# Side-chain replacements in a nanobody against an AcrR family regulator

The surface covered by this nanobody is mostly helical and joins two stretches of its target, an AcrR family transcriptional regulator from Frigoribacterium faeni. One lies near the N-terminus and the other about midway along the chain, and both mix charged and nonpolar side chains.

Target sequence: MARWRSDTRERLQAAALHLYLSRGYDETTAADIAEAAEVTERTFFRHFADKREVLFDGREFLTTAFVDRVASAPSDAEPLAIIASALDGAAAFFAPERREWSRSRQRIIDANPALQERELLKLAGLAVEIAEALRTRGVEEPAATLSAQSCLTVFGVAFAAWVADGETRPFGDIARATLHELTRVTAGPDAR

Starting nanobody: QVQLVESGGGSVQAGGSLRLSCVASGDTFLIFAMGWFRQAPGKEREGVAALDRLFGRTYYADSVKGRFTVSLDNAKNTVYLQMNSLKPEDTALYYCAASLLPHKKPLDTKGYDYWGQGTQVTVSA

In silico complex, binder last:
């Protein structure tokens, strides 16, 4: 049974998404979102610090997914294997039922330069956290930073493909294929 | 602007199965939820099953739980209603509906903004 009170955060997210897509992000207020979700503005602010944070909710879970996989990788794992494990960890966050939310979110971000800047800043912070986790495991610089940046590059390319119109492959499959392609692109002349 | 077209209705004997389809077109990215409703002759239109597009939650009328399954193919913008173990009382005109905003009762007609023309399901004894 659906329990409407336990769904308040989801109703706020859905209302915000609808208003941002139909009316525009800049034209939508927290009060508008609260009204469309049939709650008070005070209730909105119990869930989100501001209207922007609706689009960036759950960032800490994504960071945790990457960092935990880096931290728990076998002690003898090479950085490439650690990155693959981290991307697999992120795949749980991007289950098939999350794809439509992600598509709608990305459409809004792509239409708003300020939101694009916020997205990029958040991703840069994630790369810092991954590099820190790698250093804690004993991966030296510059390999730790390069590995973290490579992980985010693969993530970004895989995510863009995952939300593209008509795409049906699971995120994990796309991410693995993308990581493989990175190794091909970066291979030296003798790699064949 | 959202358009909904149902198909898959027909006649079947009690105990049989049918699969209804509803293709959405237009501004489909704005759809929050899709639902199936039915109206038997002389009765009010009633909710059968619904699915929210963003979070994947499903809802069923008590009279169809365990027999009917709603599902969504986002690539085809198509919602399905698999109807198994059909009974004569399932005979009705079946409508697809779409809701743009979250609402409190997924099986209430008042929460839906767009409607299809309906497809007839007839279940003989």
């Amino acid at each position: 049974m659906a329990r409407w009170r336990s769904d308040t955060r989801e109703r706020l997210q859905a209302a915000a998404l609808h208003l941002y897509l139909s009316r525009g992000y800049d034209e939508t207020t927290a009060a508008d979102i609260a009204e469309a979700a049939e709650v008070t503005e005070r209730t909105f602010f119990r869930h989100f610090a501001d209207k922007r944070e609706v689009l960036f909710d759950g960032r800490e879970f994504l960071t945790t997914a990457f960092v935990d996989r880096v931290a728990s990788a076998p002690s003898d794992a090479e950085p490439l294997a650690i990155i693959a494990s981290a991307l697999d960890g992120a795949a749980a966050f991007f289950a098939p039922e999350r794809r439509e939310w992600s598509r709608s979110r990305q459409r809004i971000i792509d239409a708003n330069p300020a939101l694009q800047e916020r997205e990029l800043l958040k991703l840069a912070g994630l790369a810092v956290e991954i590099a820190e986790a790698l250093r804690t495991r004993g991966v030296e610089e510059p390999a730790a930073t390069l590995s973290a940046q490579s992980c985010l590059t693969v993530f970004g390319v895989a995510f863009a493909a995952w939300v593209a119109d008509g795409e049906t492959r699971p995120f994990g499959d796309i991410a693995r294929a993308t990581l493989h392609e990175l190794t091909r692109v970066t291979a030296g002349p003798d790699a064949r | 602007q959202v358009q909904l077209v149902e198909s898959g209705g027909g006649s079947v004997q009690a105990g049989g199965s049918l699969r209804l389809s509803c293709v959405a077109s237009g501004d489909t990215f704005l759809i929050f939820a899709m639902g199936w409703f039915r109206q038997a002759p002389g009765k009010e239109r009633e909710g059968v099953a619904a699915l929210d597009r963003l979070f994947g939650r499903t809802y069923y009328a008590d009279s169809v739980k365990g027999r009917f399954t709603v599902s969504l193919d986002n690539a085809k913008n198509t919602v399905y209603l698999q109807m198994n173990s059909l009974k004569p009382e399932d005979t009705a005109l079946y409508y697809c509906a779409a809701s743009l905003l979250p609402h409190k009762k997924p099986l209430d007609t008042k929460g839906y903004d767009y409607w299809g023309q309906g497809t007839q399901v007839t279940v003989s004894a």

Residues are numbered sequentially along each chain, without an antibody numbering scheme. All structures and outcomes were computed, with none measured in the laboratory.

At the start, the binder's CDR1 lay against target A14, L21, S22 and R107. CDR2 formed salt bridges with target D7, E10 and E100, while CDR3 covered R11, A15, H18 and E38. Each design was built from the best so far, called the parent, and compared with it.

## 1. Position 57

Replacing R with K at position 57 was predicted to make binding stronger. In CDR2, the arginine had formed salt bridges with target D7 and E10. Lysine kept the E10 bridge and packed against S6, while binder L101 gained contact with target A36. A positive charge still suited this acidic patch, though the contacts did not clearly explain lysine's advantage. This design became the parent.

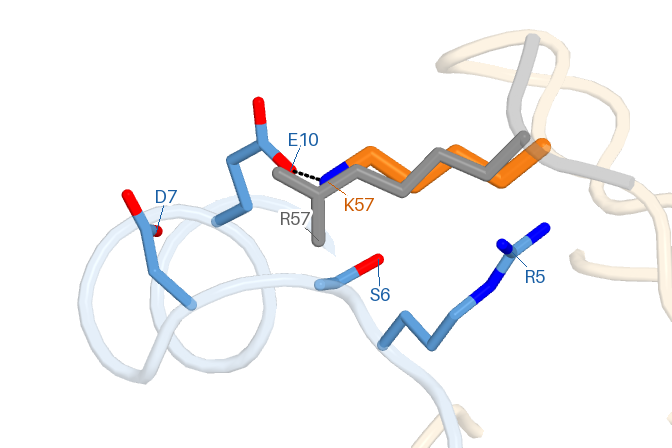
R to K at position 57 near target S6, D7 and E10, with the old side chain gray, the new one orange and target residues blue. Only one of the repeated predictions is pictured each time, with dashes for its possible hydrogen bonds; the discussion ignores those that don't recur across predictions.

## 2. Positions 33, 55 and 59

With A to V at position 33, F to H at 55 and Y to D at 59, the binder was expected to bind far less avidly. A33 and Y59 had touched the target's N-terminal W4, and F55 had rested on E10 and R98. No reliable pose emerged. Losing two large aromatic side chains could have cost packing, but no single replacement could be blamed.

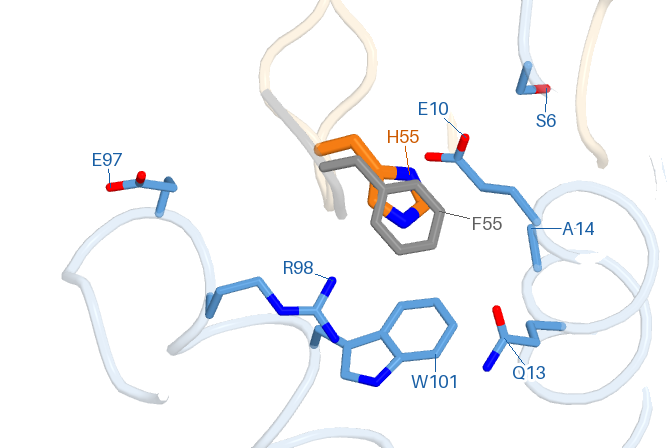
F to H at position 55, with target E10, R98 and W101.

## 3. Position 103

The predicted consequence of H to N at position 103 was a large loss in complex formation. This CDR3 histidine had only grazed target E38, yet the variant could not be placed with confidence. So light a contact did not explain the result; histidine may have helped shape the loop.

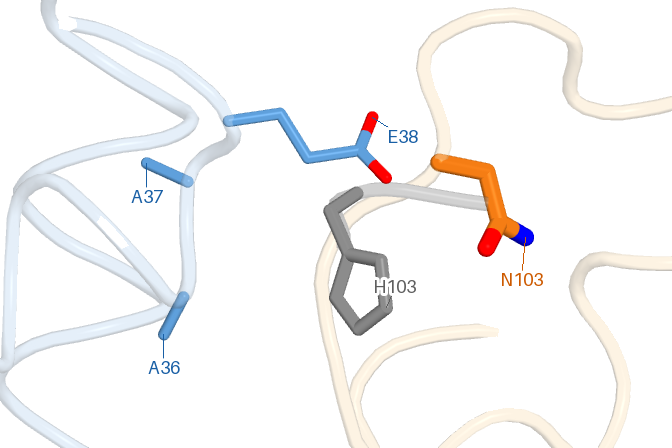
H to N at position 103, beside target A36, A37 and E38.

## 4. Positions 32, 54 and 106

Replacing F with M at position 32, L with R at 54 and P with W at 106 made modelled binding much weaker. F32 had packed on target W4 and A14, L54 on A14, L17 and E100, and P106 on R3 and W4. The new pose was uncertain. Arginine may have been ill suited beside the nonpolar A14 and L17, although it was never tried alone.

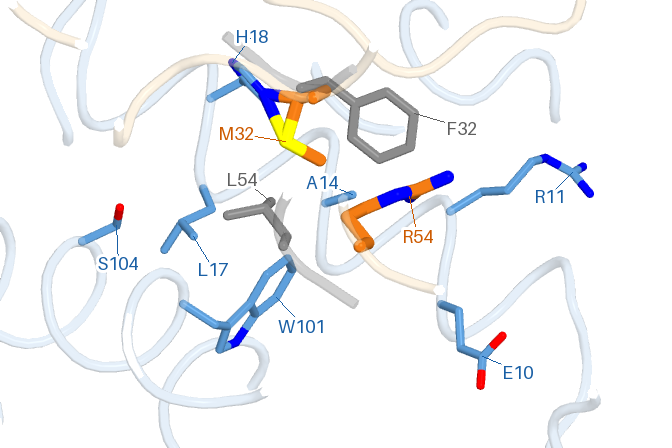
L to R at position 54 and F to M at 32, near target A14, L17 and H18.

## 5. Position 58

With T to S at position 58, the binder was expected to bind about as before. The threonine's backbone had hydrogen-bonded to target R5. Serine made no lasting contact, but neighbouring binder K57 now packed on R5, perhaps compensating. The parent was retained.

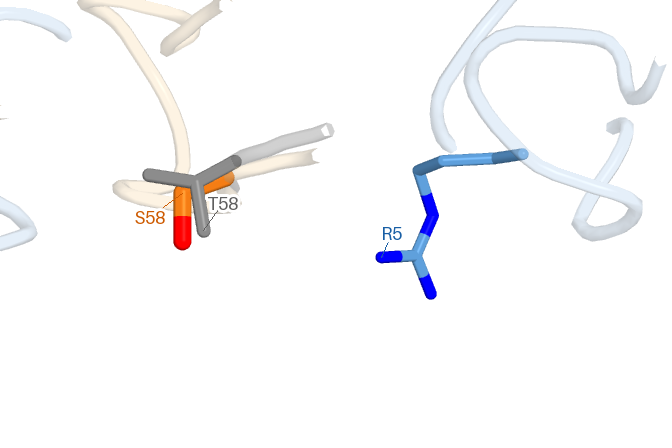
T to S at position 58, beside target R5.

## 6. Positions 54 and 106

For L to Y at position 54 with P to M at 106, the computed result was a gain in binding. Tyrosine kept leucine's contacts with target A14, L17 and E100 and extended to W101 and S104. It also hydrogen-bonded to S104 and, through its backbone, to R98. A ring with a polar tip plausibly suited this partly nonpolar site, though neither replacement was isolated.

Methionine gave up proline's packing on target R3 and W4, and binder F32 and Y59 also left W4. Binder K57 gained a salt bridge with D7, while binder K104 came against the like-charged R11. Both replacements were carried forward.

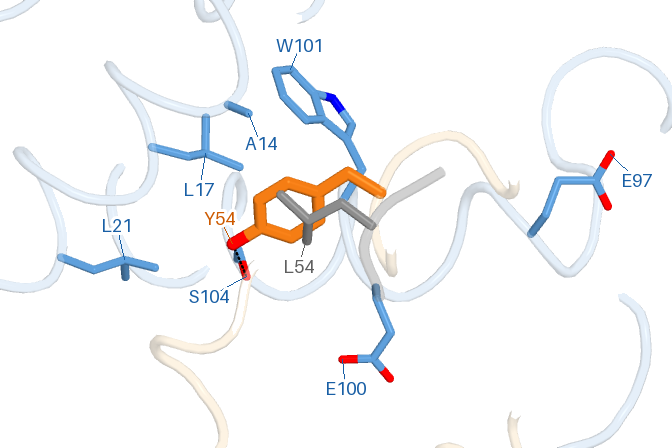
L to Y at position 54, among target A14, L17, E100, W101 and S104.

## 7. Position 112

Replacing Y with W at position 112 strengthened predicted binding. Neither residue at this CDR3 position made steady contact with the target, and binder L30 and P102 lost their packing on target H18 and A15, respectively. The contacts therefore did not explain the gain, which may have come from support for the loop. This design became the parent.

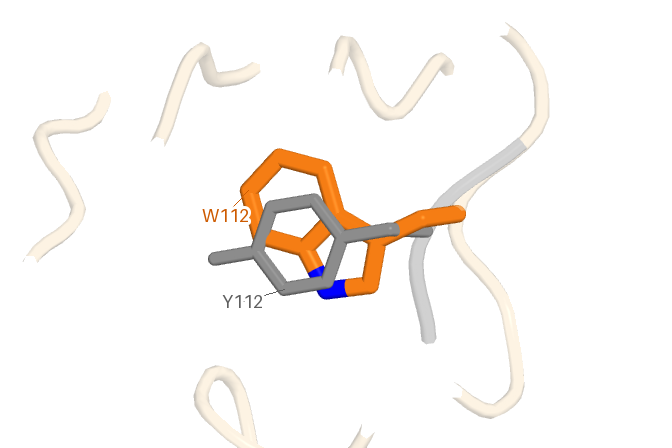
Y to W at position 112, with no target residue close enough to be drawn.

## 8. Positions 29, 30 and 55

With F to W at position 29, L to Q at 30 and F to H at 55, the binder was expected to hold the target far less tightly. In CDR1, F29 had packed on target L21 and R107, and L30 on L21 and S22. F55 had contacted E10, R98 and W101. No dependable pose was found, possibly because two packing sites were disturbed at once.

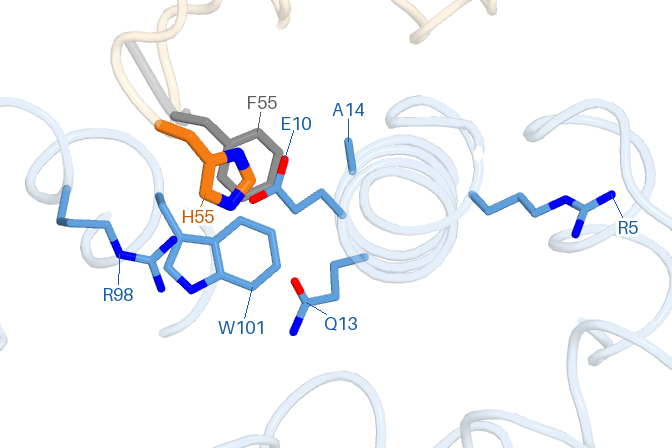
F to H at position 55, near target E10, R98 and W101.

## 9. Positions 29, 53 and 100

F to Y at position 29, R to Y at 53 and L to I at 100 together brought a large predicted loss. The original residues had packed on target L21 and R107, formed a salt bridge with E100 and packed on H18, respectively. The variant's placement was unresolved. Tyrosine could not supply arginine's charge, one possible cause among the three replacements.

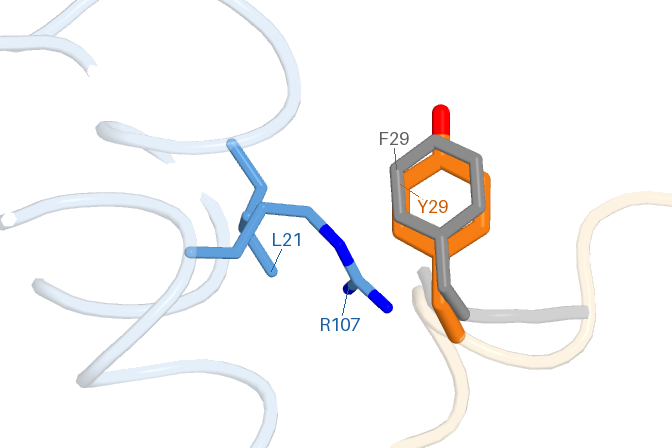
F to Y at position 29, beside target L21 and R107.

## 10. Positions 55 and 102

Replacing F with H at position 55 and P with I at 102 made computed binding much weaker, leaving no trustworthy pose. F55 had lain against target E10, R98 and W101, and the CDR3 proline against R11 and A14. A more polar ring, a less constrained loop or both could have been responsible.

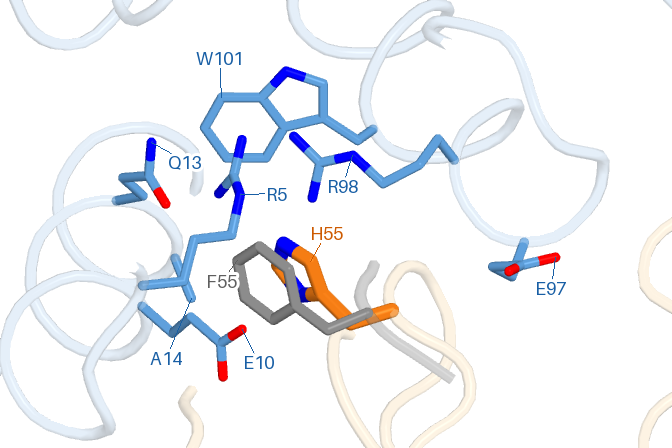
F to H at position 55 near target E10, R98 and W101, with the variant laid onto the parent's pose.

## 11. Positions 29 and 55

With F to E at position 29 and F to H at 55, the binder was predicted to bind far less avidly. Glutamate formed a salt bridge with target R107 but lost the packing on L21. Histidine kept only E10, losing R98 and W101, and binder Y54 lost its contacts with target S104. The new charge pair apparently could not make up for the lost packing.

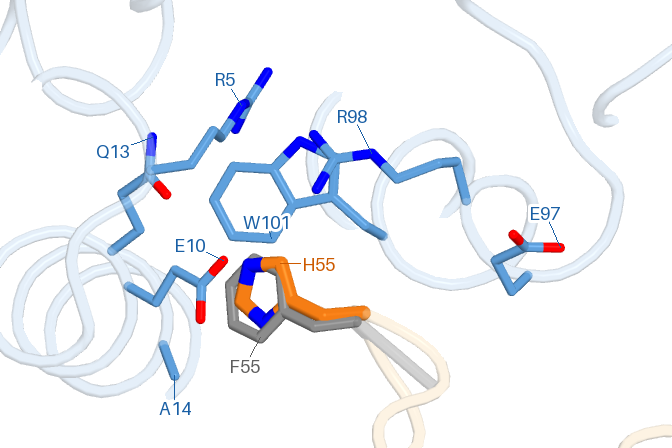
F to H at position 55, with target E10, E97, R98 and W101.

## 12. Position 100

For L to D at position 100, the prediction was essentially no difference in complex formation. Aspartate packed on target H18 as leucine had. Histidine can accommodate polar and nonpolar neighbours, which may explain the tolerance. The parent kept its leucine.

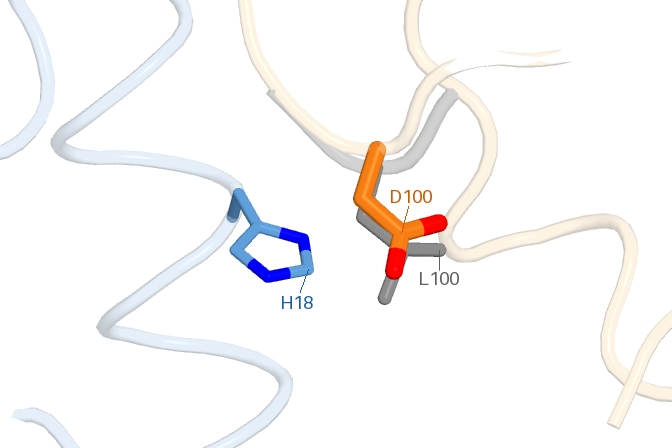
L to D at position 100, beside target H18.

## 13. Position 55

Replacing F with L at position 55 made predicted binding much weaker. Phenylalanine had packed on target E10, R98 and W101, whereas the leucine variant had no convincing pose. This lone replacement suggested that hydrophobicity was not enough and that the site needed a broad, flat ring. The earlier histidine designs were consistent with a need for that ring to be nonpolar too.

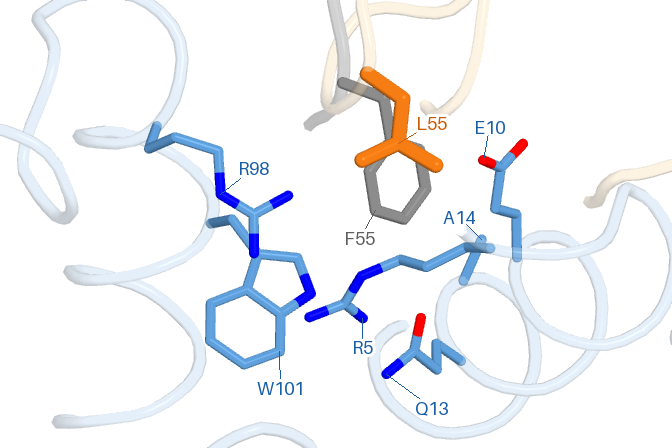
F to L at position 55, near target E10, R98 and W101.

## 14. Positions 54 and 103

With Y to V at position 54 and H to I at 103, the binder was expected to bind much less well, and its pose was uncertain. Valine was probably too short to span target A14, L17, W101 and S104 as tyrosine had. H103 had only brushed target R11 and E38, but it had proved sensitive in design 3, so either replacement could have mattered.

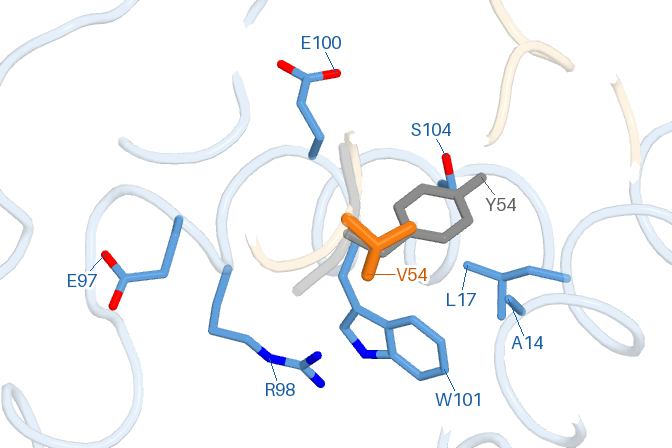
Y to V at position 54 near target L17, W101 and S104, with the variant laid onto the parent's pose.

## 15. Positions 29, 32 and 100

The modelled consequence of F to G at position 29, F to E at 32 and L to F at 100 was a large loss of binding. Glycine lost target R107 and scarcely reached L21. Glutamate kept the contact with A14 and, like binder D52, formed a salt bridge with target R5, although D52 also neared the like-charged E10. The new phenylalanine still packed on H18.

Binder L101 lost target A15, and binder K104 lost its hydrogen bonds to E38. Again, new salt bridges seemed insufficient to offset contacts lost elsewhere.

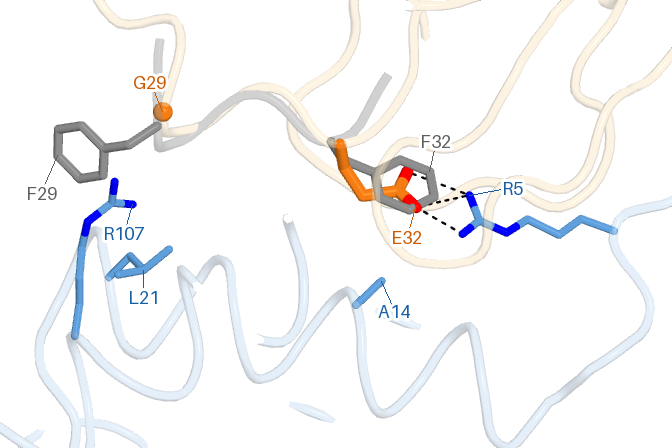
F to E at position 32 and F to G at 29, with target R5, A14, L21 and R107.

## 16. Position 102

Replacing P with V at position 102 sharply weakened predicted binding. Proline had packed on target R11 and A14, and the valine variant could not be positioned reliably. Since valine is nonpolar and similar in size, proline's ring shape or its restraint of the backbone was probably what counted.

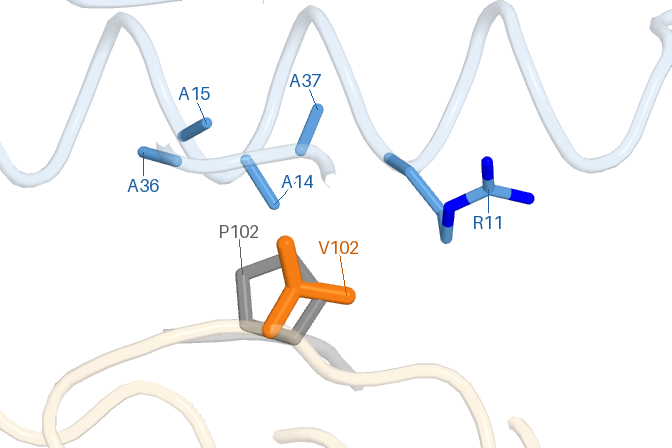
P to V at position 102, near target R11, A14 and A15.

## 17. Positions 29 and 102

With F to Y at position 29 and P to T at 102, the binder was expected to bind far less avidly. No credible pose showed whether the packing on target L21 and R107, or on R11 and A14, survived. The result fitted a need for proline, although tyrosine's added hydroxyl could also have contributed.

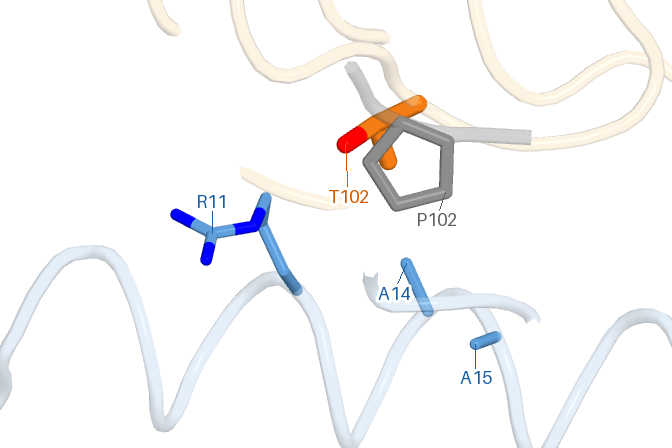
P to T at position 102 near target R11, A14 and A15, with the variant laid onto the parent's pose.

## 18. Positions 29, 109 and 111

F to I at position 29, T to P at 109 and G to N at 111 together gave a predicted gain in binding. Isoleucine preserved the packing on target L21 and R107, suggesting that no ring was needed there. The two CDR3 positions made no steady target contact before or after, but binder P102 regained target A15. They may have steadied the loop, though the credit could not be divided. All three replacements were kept.

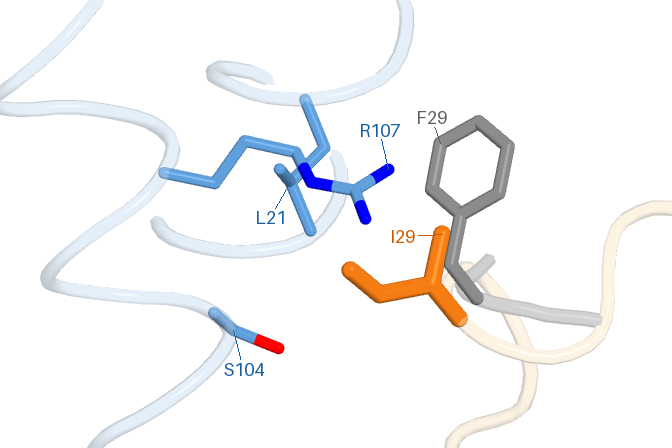
F to I at position 29, beside target L21, S104 and R107.

## What this target wants from a binder

Design 18 was the best overall, carrying I29, Y54, K57, M106, P109, N111 and W112. It was predicted to bind far better than the starting nanobody, with moderate confidence in the modelled interface.

Final nanobody: QVQLVESGGGSVQAGGSLRLSCVASGDTILIFAMGWFRQAPGKEREGVAALDRYFGKTYYADSVKGRFTVSLDNAKNTVYLQMNSLKPEDTALYYCAASLLPHKKMLDPKNWDYWGQGTQVTVSA

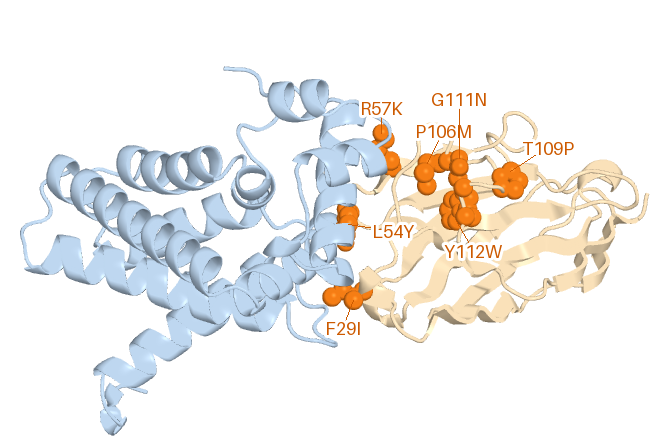
The final complex, with the target pale blue, the binder pale orange and side chains that differ from the start as orange spheres.

In CDR2, the predictions favored tyrosine at position 54 across target A14, L17, E100 and W101, although its hydrogen bonds were not seen in the final model. They favored phenylalanine at 55 against E10 and W101. Positive side chains matched the nearby acids, with binder R53 facing E100 and K57 facing D7 and E10.

In CDR1, the best designs kept nonpolar residues at 29 and 30 on target L21, and phenylalanine at 32 on A14. In CDR3, the predictions favored proline at 102 over R11, A14 and A15, and histidine at 103, which ended up hydrogen-bonded to target E38. Position 100 tolerated aspartate, and tryptophan at 112 helped without steady target contact.

The predictions argued most directly against leucine at 55, valine at 102 and asparagine at 103. Less directly, they argued against histidine at 55 and against trading nonpolar packing for new salt bridges.